# Mutational analysis of a minibinder against LolA

The target is the outer membrane lipoprotein carrier protein LolA from Cetobacterium, or possibly one domain of it. The binding site is formed largely by strands, with adjoining helices and loops, and the 69-residue binder meets it with two helices and its terminal loops. All structures and binding outcomes described here are computational predictions, and none comes from an assay.

Target sequence: MIKKIAMFLLIGTSIFASPNRISDIKDIYSTVKETVYLNGEKKVKEYKIEYISPDYLRKEVISPNVNKGEIFQYENEKSLVYIPLFDEVSENNGEDVSNFLSIIKDLKNKDQNDKNFKDNYYLQKVKELKYKDTYRIKIKEYKKVDGYLLPIKMEIFESESKVADLDLKDTKVNSDLKRKELKK

Starting binder sequence: MRENRWSGLRGKRRILINQYKKLQRRARRLIREIENTGDDEERERLEEELEETYRTMRRTEEMLEILFG

In silico complex, binder last:
């Protein structure tokens, strides 16, 4: 009798439970195909990203060959780069702060602190994000990955010009990623 | 050419140019060391390092041309 009542309550709770929230994600692994639009040309890059909450992002370039093995890593408020050709680590003081890390942090913050975002995101009604007042990010496709709803296809606009397409492949969530040392 | 800040190419160019300048300074230093050494084994080692430095400089030039040409 008591076991049957408890099972009924658990079933009822599951029926009304919210989906896994993106603000609770501990880590993300993905392979990214990025198409960059520059001077009327398209340049395609492929890279792996590894995010570990709250502030770690590692990007390792898979292609093109001229850039293969380059590593961009953000950790402890420092952006570092390793280029195999030079076999040394440099500070990345340029504009190439990890945009993925900033987007992930923005999404997690909105999921925690913006009711309108929460009410619309999990229904896949969020079609556009503004980022750094400079970029508009159009979400073209969502996918549920390991129980978490993620944008997996996005278009990036600066002003009215498209500057990039992003396609996420082989994505994993909460796979117990470990922080890696940058070469040396 | 027009700028695409999302790509991070401006920062990448700066890194490559700075590394190229470092390689130039290294090459000049190695040339002086080669001229001043009296040891044949040390000279050979330094000449190998200089050749590698020139090779890396050429690859850096190629990367700059491919990416920013």
């Amino acid at each position: 009798m008591i076991k049957k009542i408890a099972m009924f309550l658990l079933i009822g709770t599951s029926i009304f439970a919210s989906p896994n929230r993106i603000s609770d994600i501990k880590d993300i692994y993905s392979t990214v195909k990025e198409t960059v639009y520059l001077n009327g040309e398209k340049k395609v890059k492929e890279y792996k990203i590894e995010y570990i909450s709250p502030d770690y992002l590692r990007k390792e370039v898979i292609s093109p060959n001229v850039n293969k093995g380059e590593i961009f890593q953000y950790e402890n408020e420092k952006s570092l780069v390793y280029i195999p050709l030079f076999d040394e680590v440099s500070e990345n003081n340029g504009e190439d702060v990890s945009n993925f890390l900033s987007i992930i942090k923005d999404l997690k913050n909105k999921d925690q602190n913006d009711k309108n975002f929460k009410d619309n995101y999990y229904l896949q009604k969020v079609k556009e994000l503004k980022y750094k007042d400079t970029y508009r990010i159009k979400i073209k496709e969502y996918k549920k990955v390991d129980g978490y709803l993620l944008p997996i296809k996005m278009e990036i606009f600066e002003s009215e010009s498209k500057v990039a397409d992003l396609d996420l492949k082989d994505t994993k969530v909460n796979s117990d990623l470990k922080r890696k040392e940058l070469k040396k | 050419m027009r700028e695409n800040r999302w790509s991070g190419l401006r920062g990448k160019r700066r890194i490559l140019i700075n590394q190229y300048k470092k390689l130039q300074r290294r090459a000049r230093r190695l040339i002086r060391e080669i001229e001043n050494t009296g040891d044949d084994e040390e000279r050979e080692r330094l000449e190998e390092e200089l050749e590698e430095t020139y090779r890396t400089m050429r690859r850096t030039e190629e990367m700059l041309e491919i990416l920013f040409g």

Each variant is made from, and compared with, the best design so far. All mutations are in the binder.

## The N-terminal loop and the helical face

If the binder is given R5K/R59K, it is predicted to bind the target no differently. Loop position 5 still only grazes target Tyr135 and Glu158, and Lys59 in helix 2 rests on target Leu85 as the arginine does. Both mutations preserve a long, positively charged side chain. The starting design is retained.

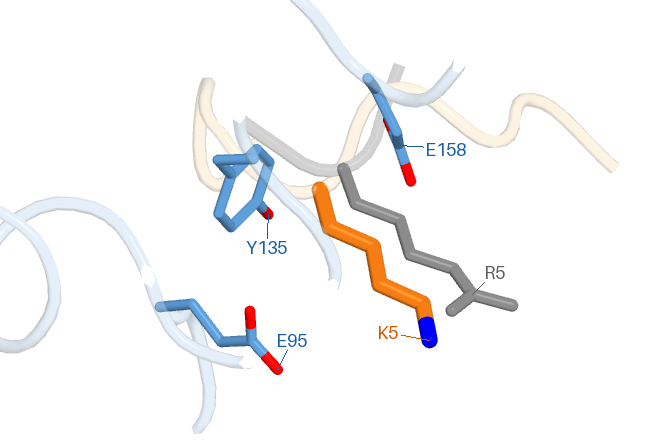
R5K near target Glu95, Tyr135 and Glu158, with the old side chain in gray, the new one in orange and target residues in blue. These views use one predicted model apiece and draw its polar contacts as dashes; a bond that most other predictions lack is treated as absent in the text.

Carrying Q19M, the binder is predicted to bind like the starting design, which stays in place. Gln19 in helix 1 lies against target Phe86 and hydrogen-bonds to target Glu88. Methionine gives up that bond but packs against both residues, which may compensate.

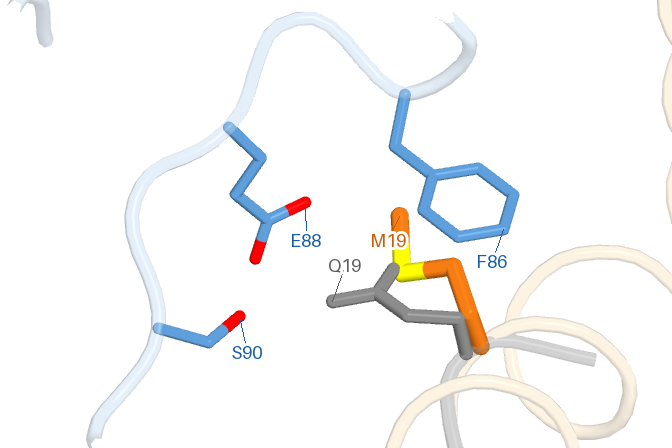
Q19M with target Phe86, Glu88 and Ser90.

For R5W/Q19F, the prediction is looser binding. Aromatic rings replace a peripheral arginine and the glutamine that bonds to target Glu88. The variant cannot be placed reliably on the target, so contacts do not show which mutation is responsible.

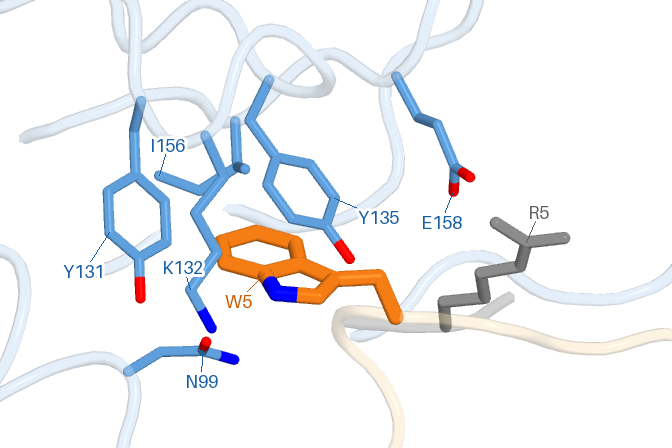
R5W, overlaid on the earlier pose, with target Tyr131, Tyr135 and Glu158.

There is reason to expect that W6V weakens binding. Binder Trp6 reaches from the N-terminal loop into a pocket lined by target Ile103, Tyr135, Ile156, Val163 and Ala164, and hydrogen-bonds to target Glu34. The variant's binding mode is uncertain, but valine is probably too small for this pocket, and its side chain cannot make the bond.

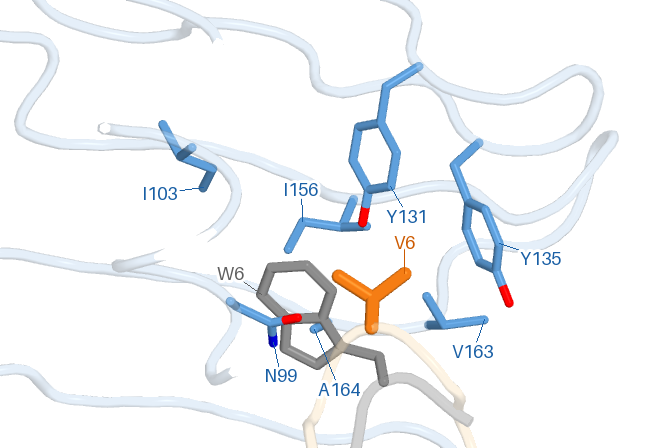
W6V among target Ile103, Tyr135, Ile156 and Val163.

Given G11H, the binder is expected to bind much as before. Gly11 in helix 1 skims target Gly94, whereas histidine leans on target Asn93. This added contact with a polar loop appears to contribute little, and the mutation is not kept.

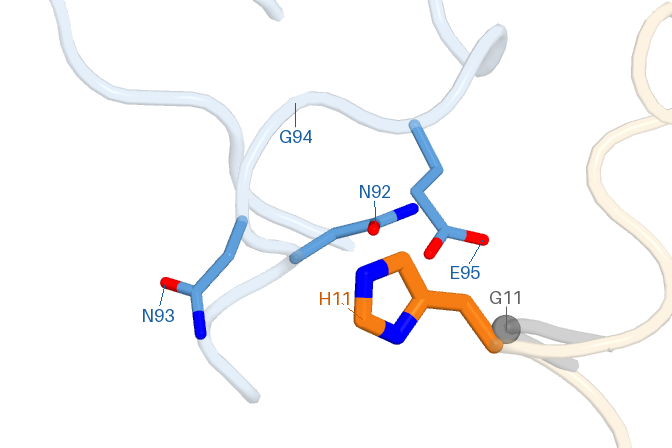
G11H beside target Asn92, Asn93, Gly94 and Glu95.

With G8K/L23F, the binder is predicted to bind worse than the starting design. Binder Gly8, in the loop, and Leu23, in helix 1, make only marginal contact with target Asp96 and Phe86, respectively. No dependable structure of the variant complex emerges, leaving the loss unexplained.

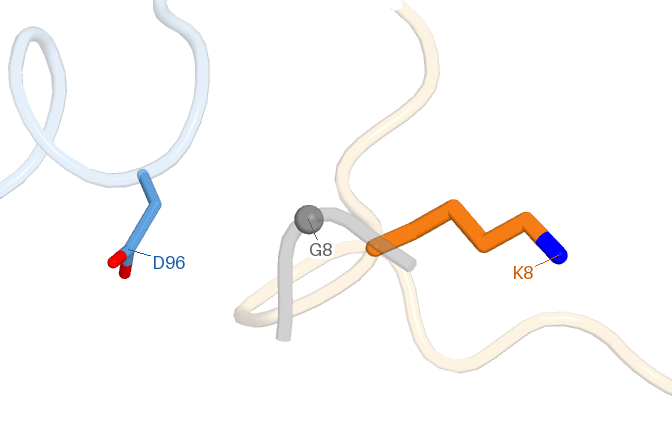
G8K near target Asp96.

For W6S/R10Q, the prediction is far looser binding, with no well-defined placement on the target. Binder Arg10 in helix 1 has no stable target partner, whereas serine at position 6 removes the ring that fills the pocket. That loss is the likelier cause in light of W6V, although R10Q may contribute.

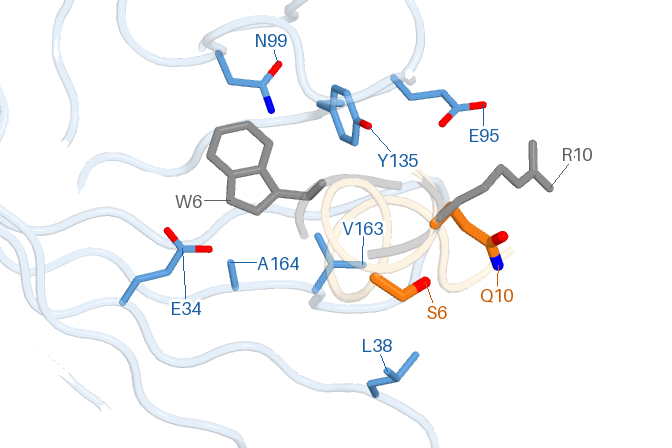
W6S/R10Q, overlaid on the earlier pose, with target Glu34, Glu95, Tyr135 and Val163.

## The chain termini

M1V/R2H can be expected to make binding neither stronger nor weaker. Valine loses the faint contact of binder Met1 with target Asn39, and histidine brushes target Leu38 and Asn39 as arginine does. A backbone hydrogen bond appears between binder Trp6 and target Asn99 without evident benefit, and the starting design is retained.

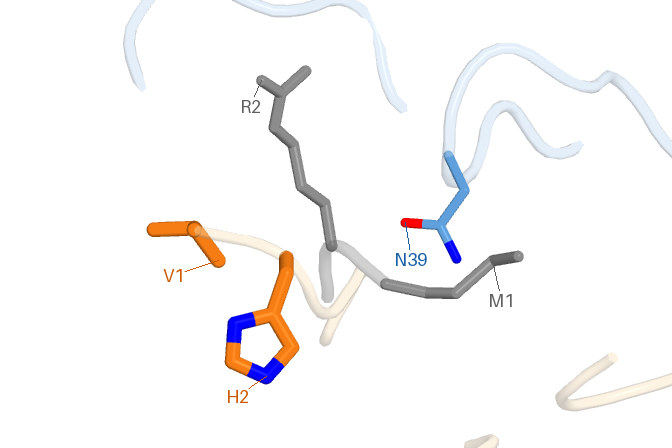
M1V/R2H near target Asn39.

If the binder is given I66T/F68L, it is predicted to bind the target better. In the C-terminal loop, Phe68 has no lasting target contact, but leucine settles against target Lys43 and Pro64. Threonine in helix 2 gives up most of the packing of Ile66 on target Val66, which binder Met63 also leaves. Elsewhere, binder Asn4 shifts its packing from target Val163 to Val36, and binder Lys12 gains target Phe72. Anchoring of the tail is a plausible explanation, though the mutations are not separated here. Both are carried forward.

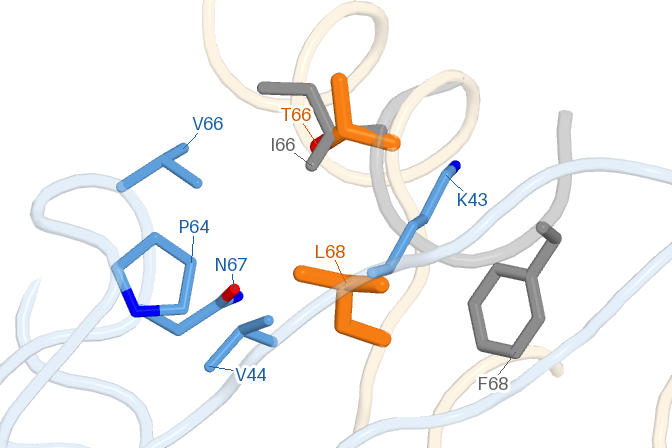
I66T/F68L, with the old binder overlaid on the new pose, near target Lys43, Pro64 and Val66.

## The Glu70 patch and the Tyr135 pocket of the target

Carrying K12Y, the binder is predicted to bind better than the best design so far. Lys12 in helix 1 forms a salt bridge with target Glu70 and touches target Phe72. Tyrosine instead hydrogen-bonds to target Asn67 and Glu70 while packing against target Glu70, Phe72 and Ile83. A ring tipped with a hydroxyl seems to suit this partly polar, partly hydrophobic patch. Binder Leu68 also gains contacts with target Val36, Tyr37 and Glu41. The mutation is kept.

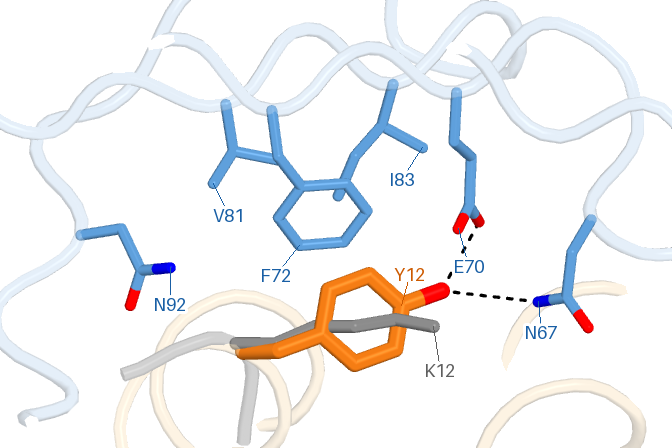
K12Y with target Asn67, Glu70, Phe72 and Ile83.

For W6Y, modelled binding is about that of the best design so far. Tyrosine keeps the hydrogen bond to target Glu34 and most of the pocket contacts, losing target Ile103 and gaining Val163. Set against valine, this suggests that the pocket accepts a large aromatic side chain with a hydrogen-bond donor. The binder retains Trp6.

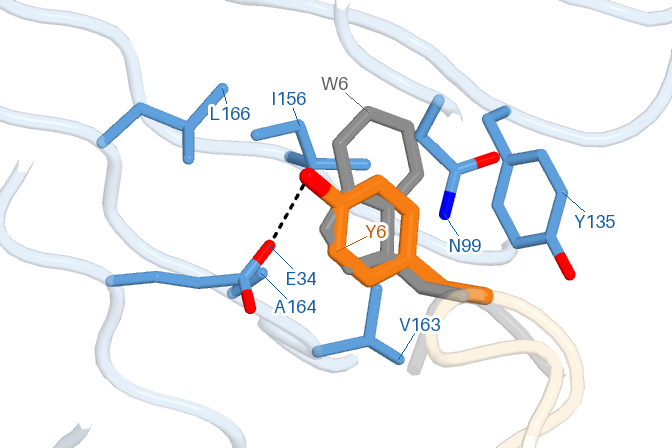
W6Y with target Glu34, Tyr135, Ile156 and Val163.

There is reason to expect that R5F/W6N makes binding weaker. Binder Arg5, which now forms a salt bridge with target Glu158, gives way to a phenylalanine that takes over part of the pocket at target Tyr131, Tyr135 and Ile156. Binder Asn6 scarcely reaches the target. The binder shifts, and its Asn4 loses hydrogen bonds to the backbone of target Tyr37 and Val163. A ring one position earlier is apparently no substitute for Trp6.

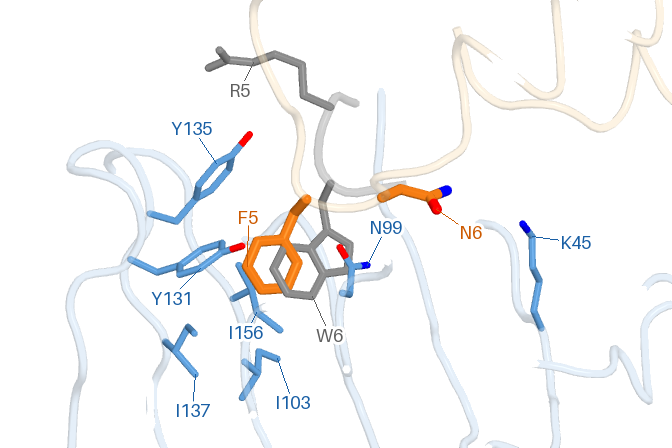
R5F/W6N with target Asn99, Tyr131, Tyr135 and Ile156.

## The C-terminal loop and the two helices

If given R59K/L68F, the binder is predicted to bind worse. Binder Leu68 lies along target Val36, Tyr37, Leu38, Glu41, Lys42 and Lys43, whereas phenylalanine holds none of these contacts. Position 59 keeps its contact with target Leu85, and lysine there is tolerated in R5K/R59K, so the loss probably arises at position 68.

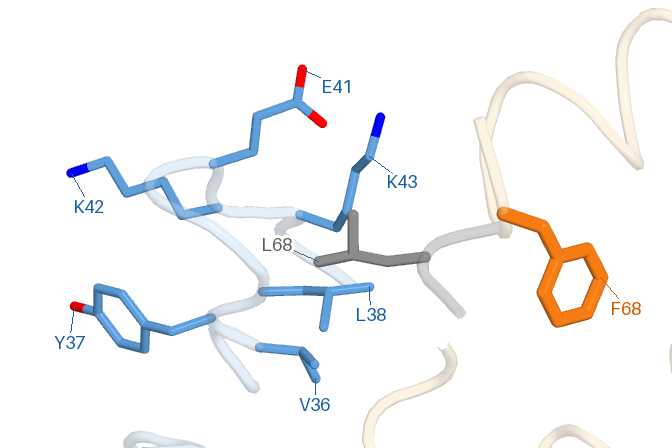
L68F with target Val36, Tyr37, Leu38 and Lys43.

Carrying M63K/T66Q in helix 2, the binder is predicted to bind better than the best design so far, in which Met63 again rests on target Val66. Lysine hydrogen-bonds to that residue's backbone, forms a salt bridge with target Glu70, and lies against target Ile83 and Leu85. Binder Thr66 only skims target Lys43, while glutamine packs against target Val66. The pair may work by restoring a charged partner to target Glu70 while keeping Val66 covered. Both are carried forward, their separate effects unknown.

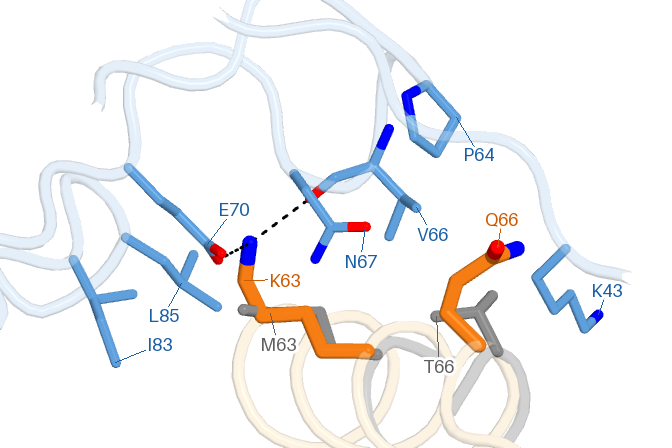
M63K/T66Q with target Val66, Glu70, Ile83 and Leu85.

For T60N/E62P, the prediction is much looser binding. Binder Thr60 packs against target Phe86, whereas asparagine meets target Leu85, and proline loses the slight contact of binder Glu62 with target Val66. The binder shifts, and its Leu16 also leaves target Phe86. Proline may distort helix 2, and asparagine may suit the hydrophobic surface poorly, but neither effect is isolated.

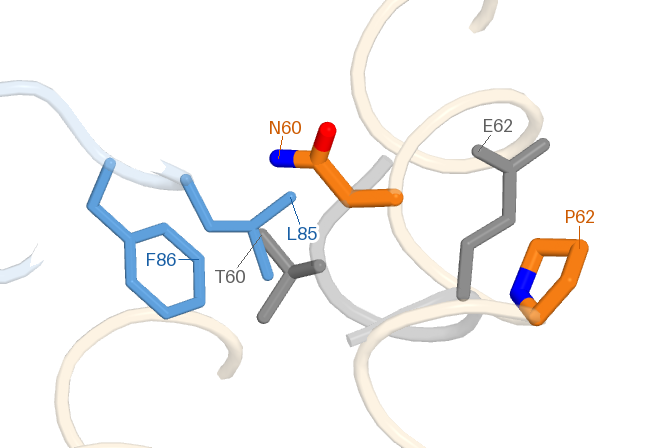
T60N/E62P, with the old binder overlaid on the new pose, near target Leu85 and Phe86.

There is reason to expect that Q19V/K63L makes binding far weaker. Valine still touches target Phe86 but loses the hydrogen bond to target Glu88. Leucine packs only against target Val66, without the lysine's salt bridge or hydrogen bond, and binder Leu68 loses target Val36 and Tyr37. Because Q19M sheds the same Glu88 bond without penalty, that loss alone is an unlikely explanation. Removal of Lys63 and valine's low helix propensity could both contribute.

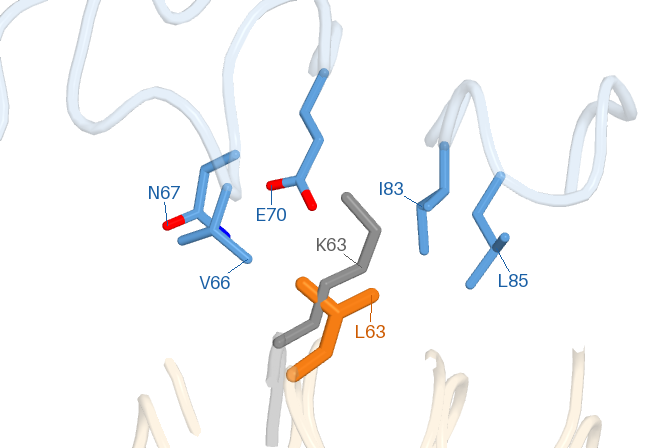
K63L with target Val66, Glu70, Ile83 and Leu85.

## The whole interface

The best design overall carries K12Y/M63K/I66Q/F68L relative to the start. It is predicted to bind far better than the starting design, and its interface is modelled with confidence.

Final binder sequence: MRENRWSGLRGYRRILINQYKKLQRRARRLIREIENTGDDEERERLEEELEETYRTMRRTEEKLEQLLG

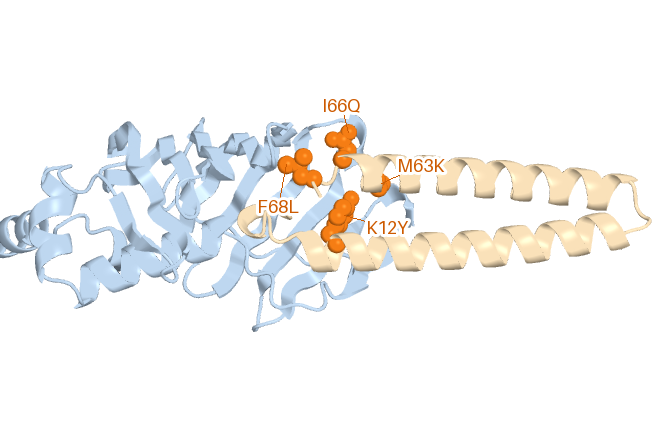
The final complex, with the target in pale blue, the binder in pale orange and side chains that differ from the start as orange spheres.

The predictions favor a binder with tryptophan or tyrosine at position 6, filling the pocket at target Tyr135 and bonding to target Glu34. They favor tyrosine at position 12 for the mixed surface around target Glu70 and Phe72, and Lys63 together with Gln66 near target Glu70 and Val66. At position 68, paired mutations point to leucine over phenylalanine. Binder Leu16, Gln19, Thr56, Arg59 and Thr60 cover target Leu85 and Phe86, with methionine tolerated at 19 and lysine at 59.

The predictions disfavor small side chains at position 6, even with an aromatic neighbor, as well as the pairs R5W/Q19F, G8K/L23F, T60N/E62P and Q19V/K63L. The peripheral mutations tried at positions 1, 2 and 11 bring no predicted gain.